# Side-chain substitutions in a minibinder against formamidopyrimidine-DNA glycosylase

The surface covered by the binder consisted mostly of loops, in which arginines and lysines lay among methionines and aromatic residues. It belonged to formamidopyrimidine-DNA glycosylase, a DNA repair enzyme, here from Gammaproteobacteria.

Target sequence: MPELPEVETSRRGIEPHLVGATILHAVVRNGRLRWPVSEEIYRLSDQPVLSVQRRAKYLLLELPEGWIIIHLGMSGSLRILPEELPPEKHDHVDLVMSNGKVLRYTDPRRFGAWLWTKELEGHMC

Starting binder, a helical protein of 65 residues: QELSAEELEDLAEREFYALFRQFETTGEDPEVVLAKFIAILEKYGVNWDPDVFLRRLLDWREENQ

The predicted pose of the binder on its target:
Amino acid sequence: MPELPEVETSRRGIEPHLVGATILHAVVRNGRLRWPVSEEIYRLSDQPVLSVQRRAKYLLLELPEGWIIIHLGMSGSLRILPEELPPEKHDHVDLVMSNGKVLRYTDPRRFGAWLWTKELEGHMC
Amino acid sequence: QELSAEELEDLAEREFYALFRQFETTGEDPEVVLAKFIAILEKYGVNWDPDVFLRRLLDWREENQ
């Protein structure tokens, strides 16, 4: 179960691979998470990642057009992997990056979240 | 002492995850587990969708038969 220290470890592990790279697009294989994956995530195109932040157990990817909000739930994890590595059964969301890597979200129980906000409000932060 | 919305959500998540782990090990009737989930929602005042939870119980059972 991802607790705050594990979420911060995830933030630190993914940050060097995302900041300065561009999200070319997302691949959503199963959008039925704690909430439906936000429509804006399905439509991501050519968005540089400006920062990777954390608020409580939420990971926040800053893009010019808004923020991707990720929660790992009960069993979620994030990995930076080569793009050519085929996904497995519980790999539900990839962000395909300009640097030949993917950010891969795996979650057997699907209690995590992939949400979008145009502006980060005080209640979210 | 008053708890913030964030603290209430964290407590609800802990009870909910414990409930789901118990379901994984015992195979309890999903409708009984759903009733317990609804009690957790009421206890902490969180606005999670019970139908999503029920779907996860059913999906888990199908995938782990």
């Amino acid at each position: 179960m991802p607790e705050l220290p594990e979420v911060e470890t995830s933030r630190r592990g993914i940050e060097p691979h995302l900041v300065g790279a561009t999200i070319l697009h997302a691949v959503v294989r199963n959008g039925r998470l704690r909430w439906p994956v936000s429509e804006e995530i399905y439509r991501l195109s050519d968005q540089p990642v400006l920062s990777v932040q954390r608020r409580a157990k939420y990971l926040l990817l800053e893009l010019p057009e808004g923020w991707i909000i990720i929660h790992l739930g009960m069993s979620g994890s994030l990995r930076i992997l080569p793009e050519e590595l085929p996904p497995e059964k519980h790999d539900h969301v990839d962000l395909v990056m300009s640097n030949g890597k993917v950010l891969r979200y795996t979650d057997p129980r699907r209690f995590g979240a992939w949400l979008w906000t145009k502006e980060l409000e005080g209640h979210m932060c | 002492q008053e708890l913030s919305a964030e603290e209430l959500e964290d407590l609800a998540e802990r009870e909910f995850y414990a409930l789901f782990r118990q379901f994984e090990t015992t195979g309890e009737d999903p409708e009984v587990v759903l009733a317990k989930f609804i009690a957790i929602l009421e206890k902490y005042g969180v606005n999670w969708d019970p139908d999503v939870f029920l779907r996860r119980l059913l999906d888990w059972r199908e995938e782990n038969q």

All structures and effects on binding were computed, and are presumably reasonable estimates rather than measurements. Each trial modified the best design so far, the incumbent, and was judged against it.

## Trial 1: p.Arg56Ser

Binder Arg56, in helix 3, hydrogen-bonded to the target backbone at Arg32, Leu33 and Arg110 and lay against Arg110 and Phe111. Replacing it with serine was predicted to be neutral, and the starting design remained the incumbent. Ser56 touched target Arg109 instead; relief of repulsion from Arg110 may have offset the lost bonds.

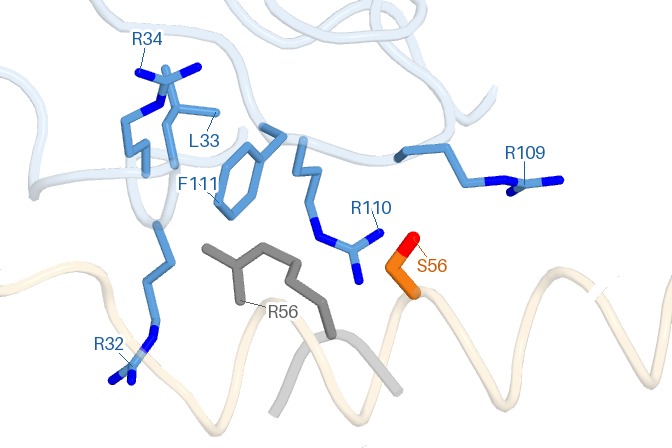
p.Arg56Ser, with the old side chain gray, the new one orange, and target residues including Arg32, Arg109 and Arg110 blue. These views use one predicted model apiece and draw its polar contacts as dashes; the description keeps to bonds found in a majority of the models.

## Trial 2: p.Tyr17Val + p.Phe20Gly

In helix 1, binder Tyr17 contacted target Met1, Arg34, Gly73 and Met74, while Phe20 covered target Met74, Arg109 and Phe111. Shrinking both was predicted to impair binding. The variant could not be placed reliably, perhaps because removing two rings sacrificed too much nonpolar surface.

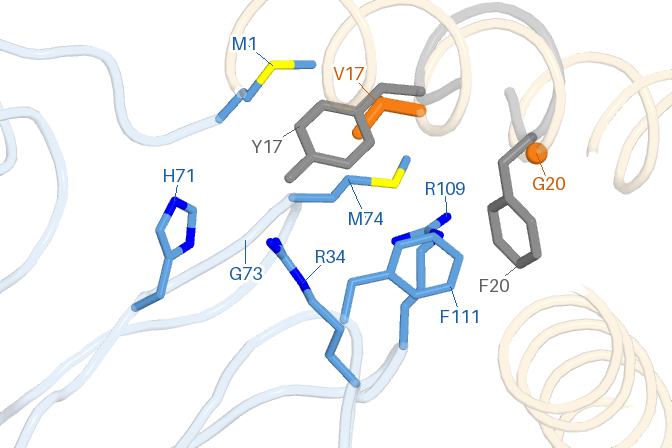
p.Tyr17Val + p.Phe20Gly beside target Met1, Met74 and Phe111.

## Trial 3: p.Arg14Met + p.Arg56Val

Binder Arg14, in helix 1, formed a salt bridge with target Glu3, and Arg56 bonded to the target backbone. With both made hydrophobic, predicted affinity decreased sharply. No dependable pose emerged. Neither new side chain could supply those polar interactions, although their separate costs were unresolved.

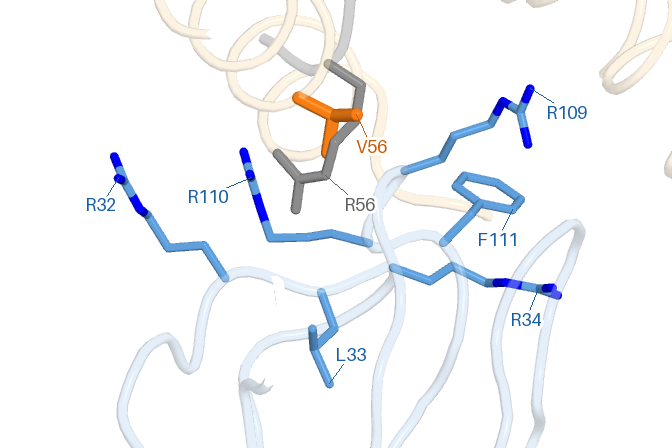
p.Arg56Val near target Arg32, Leu33 and Arg110.

## Trial 4: p.Arg21Leu + p.Glu24Met

Further along helix 1, Arg21 rested on target Met74 and Glu24 paired with target Arg109. Leucine and methionine here were predicted to be strongly deleterious. The binder's position became uncertain, so loss of the salt bridge was only a possible cause.

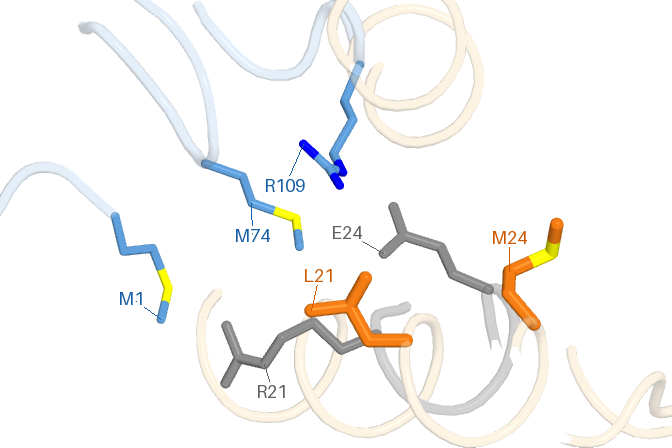
p.Arg21Leu + p.Glu24Met, overlaid on the earlier pose, with target Met1, Met74 and Arg109.

## Trial 5: p.Glu6Phe

Binder Glu6, early in helix 1, touched only target Ala56. Phenylalanine was predicted to improve binding, and this variant became the incumbent. The ring kept that contact and also reached target Tyr58, Met124 and Cys125, a largely nonpolar patch that probably suited it better than a carboxylate.

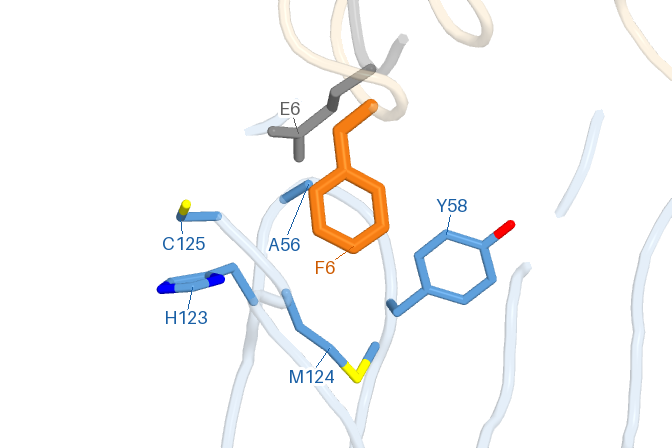
p.Glu6Phe among target Ala56, Tyr58, Met124 and Cys125.

## Trial 6: p.Arg56Asp

Binder Arg56 still bonded to the target backbone, close to the like charges of Arg32 and Arg110. Reversing its charge decreased predicted affinity. Asp56 formed salt bridges with target Arg109 and Arg110, but the binder shifted and its Tyr17 lost target Met1, Arg34 and Gly73. That displacement plausibly outweighed the new pairings.

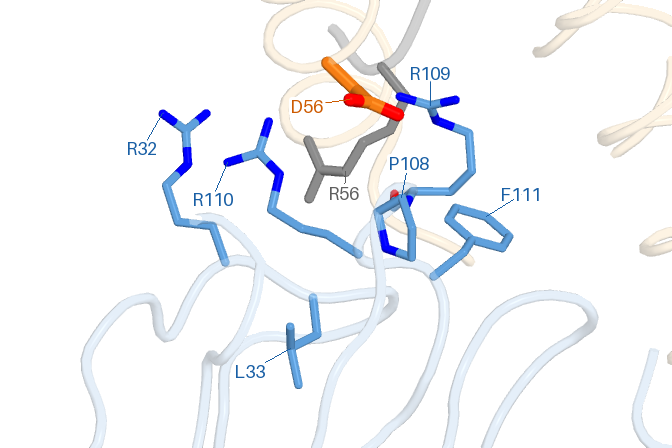
p.Arg56Asp with target Arg109, Arg110 and Phe111.

## Trial 7: p.Glu24Asp + p.Arg56Lys

These substitutions conserved the charges of binder Glu24, paired with target Arg109, and binder Arg56, bonded to the backbone of target Arg32 and Leu33. Together they were predicted to impair binding. Both the salt bridge and the backbone bonds survived, leaving no clear explanation in the contacts.

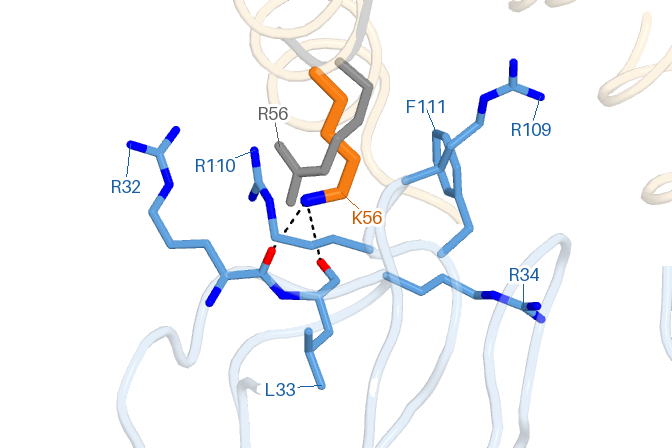
p.Arg56Lys beside target Arg32, Leu33 and Arg110.

## Trial 8: p.Glu9Trp

Glu9, in binder helix 1, leaned on target Tyr58 and hydrogen-bonded to it. Tryptophan left predicted affinity essentially unchanged and was not retained. It merely grazed target Arg34, although new contacts from binder Trp48 to target Arg34 and Phe111 may have compensated.

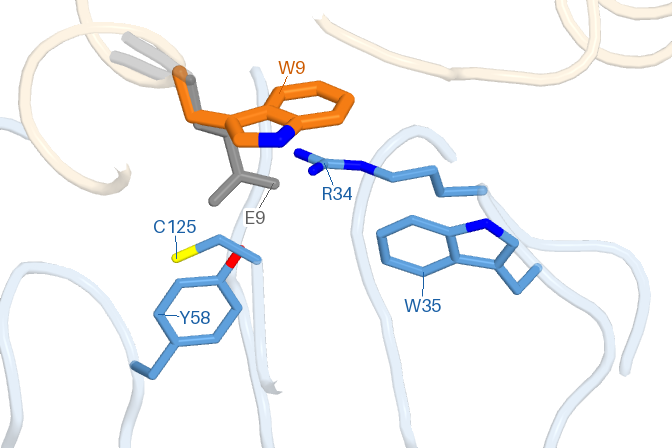
p.Glu9Trp near target Arg34, Trp35 and Tyr58.

## Trial 9: p.Arg14Tyr + p.Phe16Lys

Binder Arg14 touched target Met1 and paired with Glu3, while Phe16, also in helix 1, met target Phe111. The double substitution was predicted to impair binding severely. No trustworthy pose was obtained. Losing the salt bridge, adding lysine near a basic surface, or both could have been responsible.

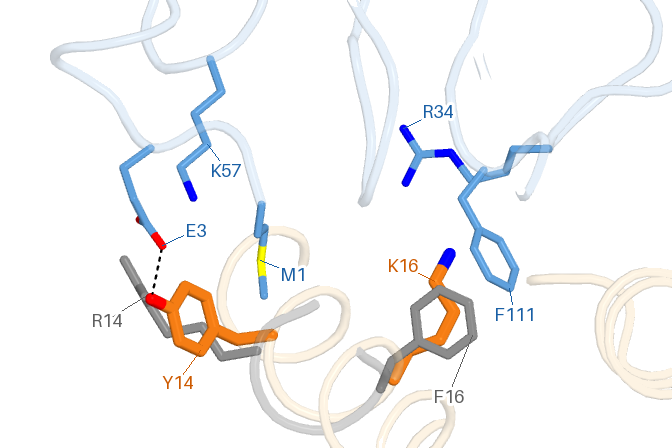
p.Arg14Tyr + p.Phe16Lys with target Met1, Glu3 and Phe111.

## Trial 10: p.Phe53Ile + p.Arg55Glu

In binder helix 3, Phe53 contacted target Phe111, and Arg55 sat near the positive charge of target Arg32. Predicted affinity increased with this pair, and both substitutions were carried forward. Ile53 preserved the Phe111 contact, while Glu55 formed a salt bridge with Arg32. Turning repulsion into attraction was a likely contributor, though neither change was tested alone.

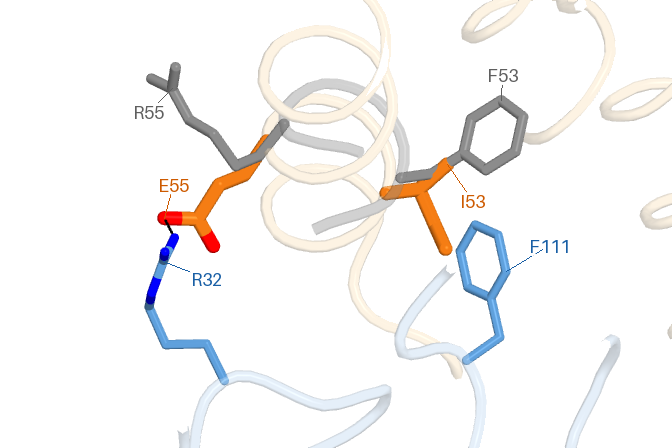
p.Phe53Ile + p.Arg55Glu beside target Arg32 and Phe111.

## Trial 11: p.Phe6Ala + p.Arg14Tyr

Binder Phe6 lay against the target's Arg55, Ala56, Tyr58 and Met124, and binder Arg14 engaged target Met1 and Glu3. Their joint replacement was predicted to be highly deleterious. Neither Ala6 nor Tyr14 held a stable contact, suggesting that helix 1 had lost two anchors at once.

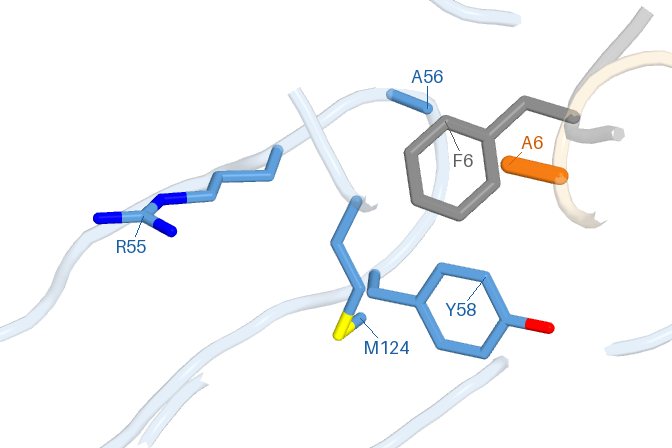
p.Phe6Ala with target Ala56, Tyr58 and Met124.

## Trial 12: p.Glu13Gln + p.Val52Glu

Binder Glu13, in helix 1, paired with target Arg34 and hydrogen-bonded to His71; Val52, in helix 3, brushed target Leu33 and Arg34. The combination was predicted to be neutral, and the incumbent stood. Gln13 lost its salt bridge while Glu52 gained one with target Arg32, so the effects may have cancelled.

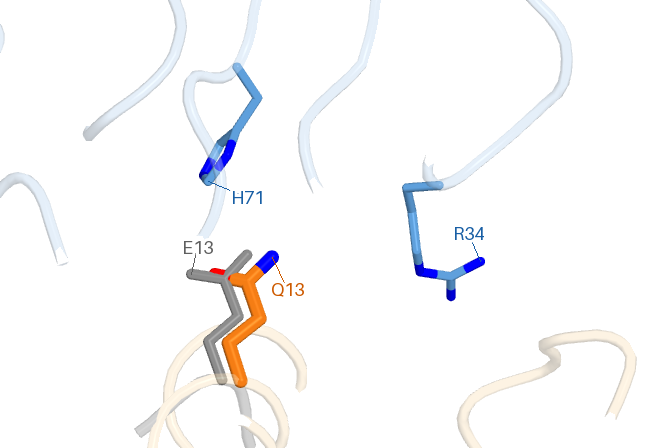
p.Glu13Gln near target Arg34 and His71.

## Trial 13: p.Ile53Tyr + p.Asp59Leu

On helix 3, Ile53 touched target Phe111 and Asp59 formed a salt bridge with target Arg110. Substituting both decreased predicted affinity. Tyr53 still reached Phe111, whereas Leu59 scarcely met Arg110, making the lost charge pair a plausible but unisolated cause.

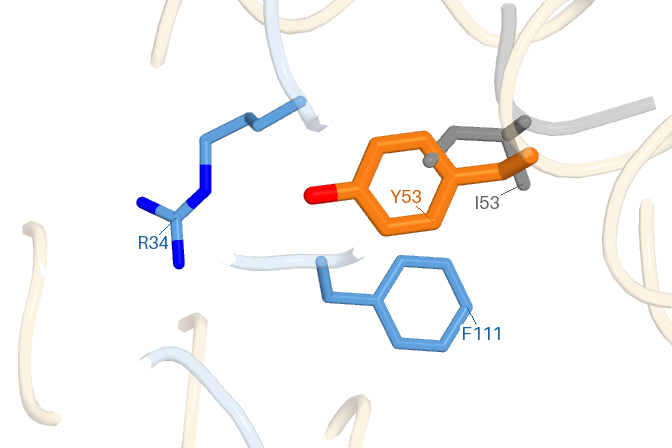
p.Ile53Tyr beside target Arg34 and Phe111.

## Trial 14: p.Phe16Ala + p.Arg56Ser

Binder Phe16 and Arg56 both contacted target Phe111, and the arginine also bonded to the backbone of target Arg32, close to its charge and that of Arg110. The smaller residues were predicted to improve binding greatly, giving a new incumbent.

Ala16 made no persistent contact, while Ser56 hydrogen-bonded to the backbone of target Arg109 and touched Arg109 and Phe111. Binder Tyr17 gained a bond to the backbone of target Met74. Less bulk and repulsion may have allowed a closer fit. Because p.Arg56Ser alone had appeared neutral in the starting design, the gain presumably involved Ala16 or the intervening substitutions.

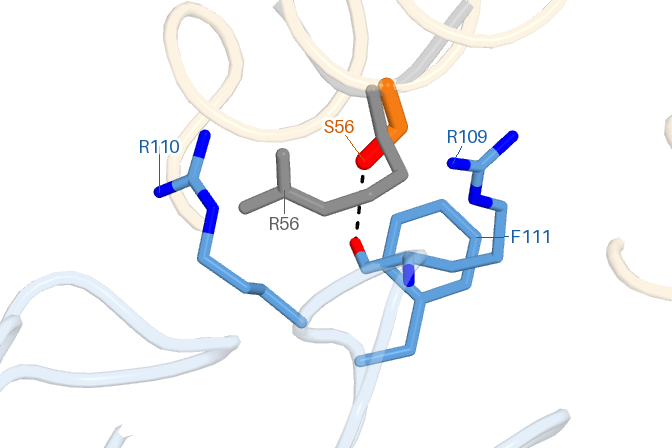
p.Arg56Ser with target Arg109, Arg110 and Phe111, the old binder overlaid on the new pose.

## Trial 15: p.Tyr17Arg

Binder Tyr17 nestled against target Met1, Gly73 and Met74, hydrogen-bonding to Arg34 and the Met74 backbone. With arginine, predicted affinity decreased steeply. Arg17 kept Met1 and paired with target Glu3 but lost the other contacts, and binder Phe20 and Trp48 left target Phe111. A salt bridge apparently could not replace the ring's packing and bonding.

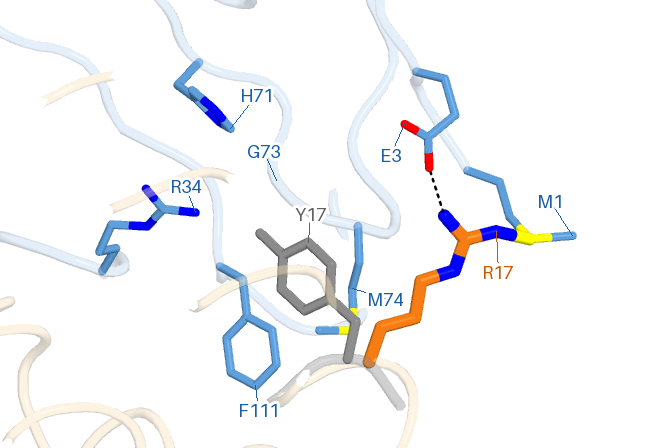
p.Tyr17Arg among target Met1, Glu3, Arg34 and Met74.

## Trial 16: p.Asp49Gly

Asp49, in a binder loop, shared a backbone-to-backbone hydrogen bond with target Arg34. Glycine was predicted to be strongly deleterious. That bond persisted, so the local contacts did not explain the result. Greater loop flexibility or the loss of negative charge might have mattered; binder Tyr17 also lost target Arg34 and Gly73.

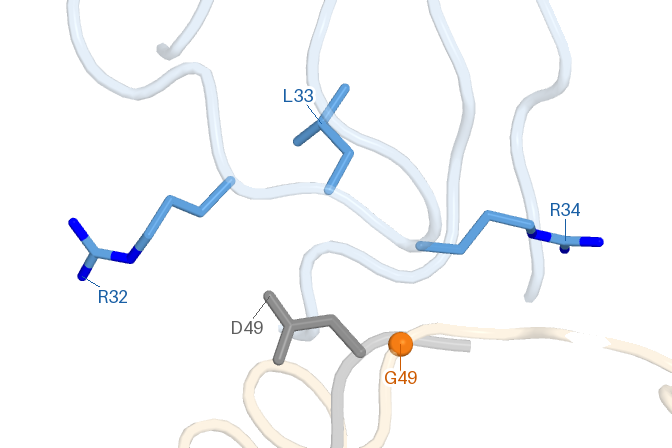
p.Asp49Gly near target Arg32, Leu33 and Arg34.

## Trial 17: p.Tyr17Arg + p.Asp51Leu

Binder Tyr17 occupied its site beside target Gly73 and Met74, whereas Asp51, in helix 3, only skimmed target Arg32. Replacing both was predicted to impair binding greatly. Arg17 touched target Met1 and Met74 without the tyrosine's hydrogen bonds, and Leu51 found no lasting partner. Given trial 15, the arginine probably sufficed to explain the decline.

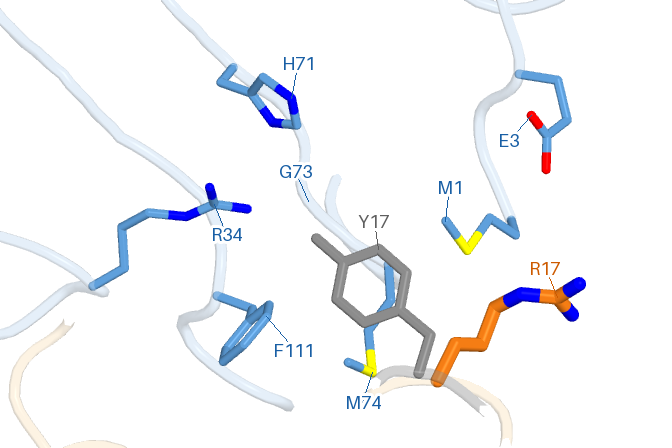
p.Tyr17Arg with target Met1, Gly73 and Met74.

## Trial 18: p.Asp49Glu + p.Val52Leu

Binder Asp49 held its backbone bond to target Arg34, and Val52 now rested on target Arg32, Leu33 and Arg110. Lengthening both was predicted to be neutral, and neither change was kept. Glu49 retained the bond and reached target Pro36, while Leu52 exchanged target Arg32 for Phe111. Both sites seemed to accommodate larger residues of similar chemistry.

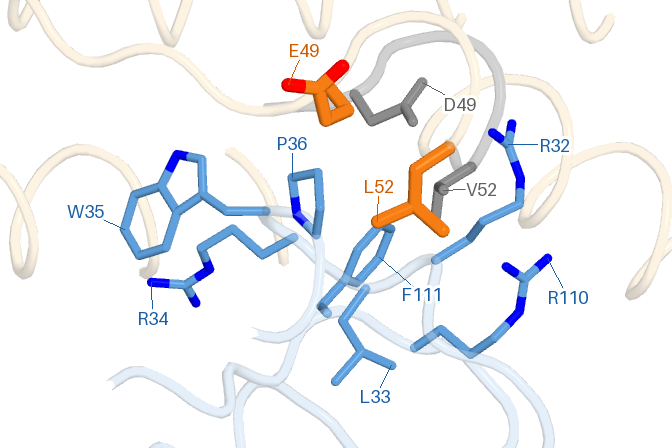
p.Asp49Glu + p.Val52Leu beside target Leu33, Arg34, Pro36 and Phe111.

## Trial 19: p.Phe20Leu

Binder Phe20 spanned target Met74, Arg109 and Phe111. Leucine made little difference to predicted affinity, and the incumbent was retained. Leu20 lost Arg109 but kept both nonpolar partners, suggesting that hydrophobic bulk mattered more here than aromaticity.

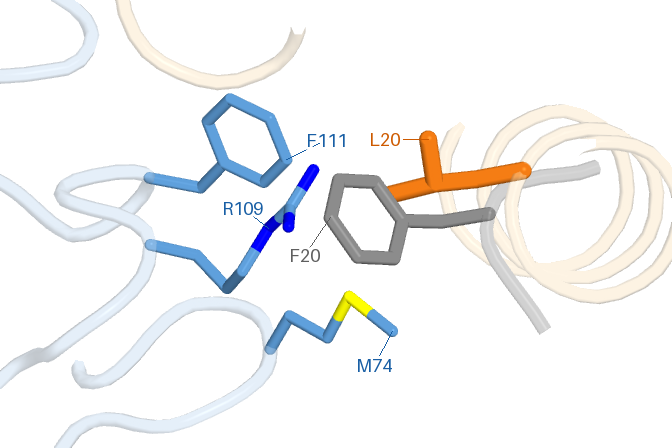
p.Phe20Leu with target Met74, Arg109 and Phe111.

## p.Glu6Phe + p.Phe16Ala + p.Phe53Ile + p.Arg55Glu + p.Arg56Ser

The best design overall combined the substitutions of trials 5, 10 and 14, and its predicted binding was far better than that of the starting design.

Final sequence: QELSAFELEDLAEREAYALFRQFETTGEDPEVVLAKFIAILEKYGVNWDPDVILESLLDWREENQ

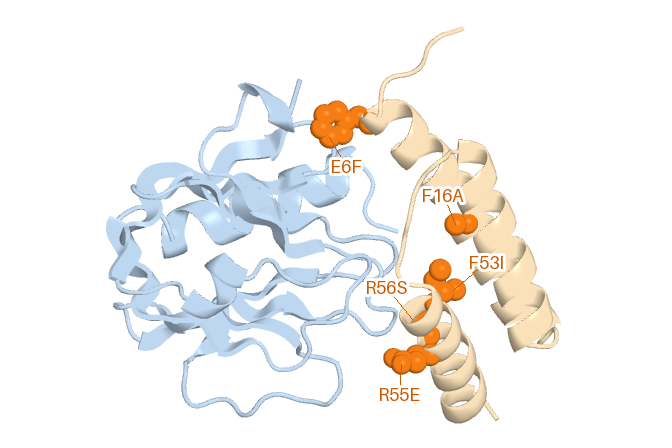
The whole final complex, with the target pale blue, the binder pale orange and side chains differing from the start as orange spheres.

In the confidently modelled final interface, helix 1 supplied much of the packing. The predictions favored phenylalanine at binder position 6 against target Tyr58 and Met124, tyrosine at 17 against target Met1, Gly73 and Met74, and a sizeable hydrophobic residue at 20. Binder Phe37 and Trp48 also covered target Phe111, and the binder loop at 47–49 hydrogen-bonded through its backbone to target Arg34 and Trp35.

Around this packing, the preferred charges were mostly negative. Binder Glu9 and Glu13 paired with target Arg34, Asp10 with target Lys57, Glu55 with target Arg32 and Arg110, and Glu63 with target Lys89 and Arg109. The exception was binder Arg14, opposite target Glu3: every variant lacking it was predicted to bind far worse, although each carried a second substitution.

The predictions also favored small residues at binder positions 16 and 56 together. They argued against arginine at 17, glycine at 49, combinations that traded salt bridges for nonpolar side chains, and new charge pairs, such as those of Asp56, that came at the expense of the Tyr17 contacts.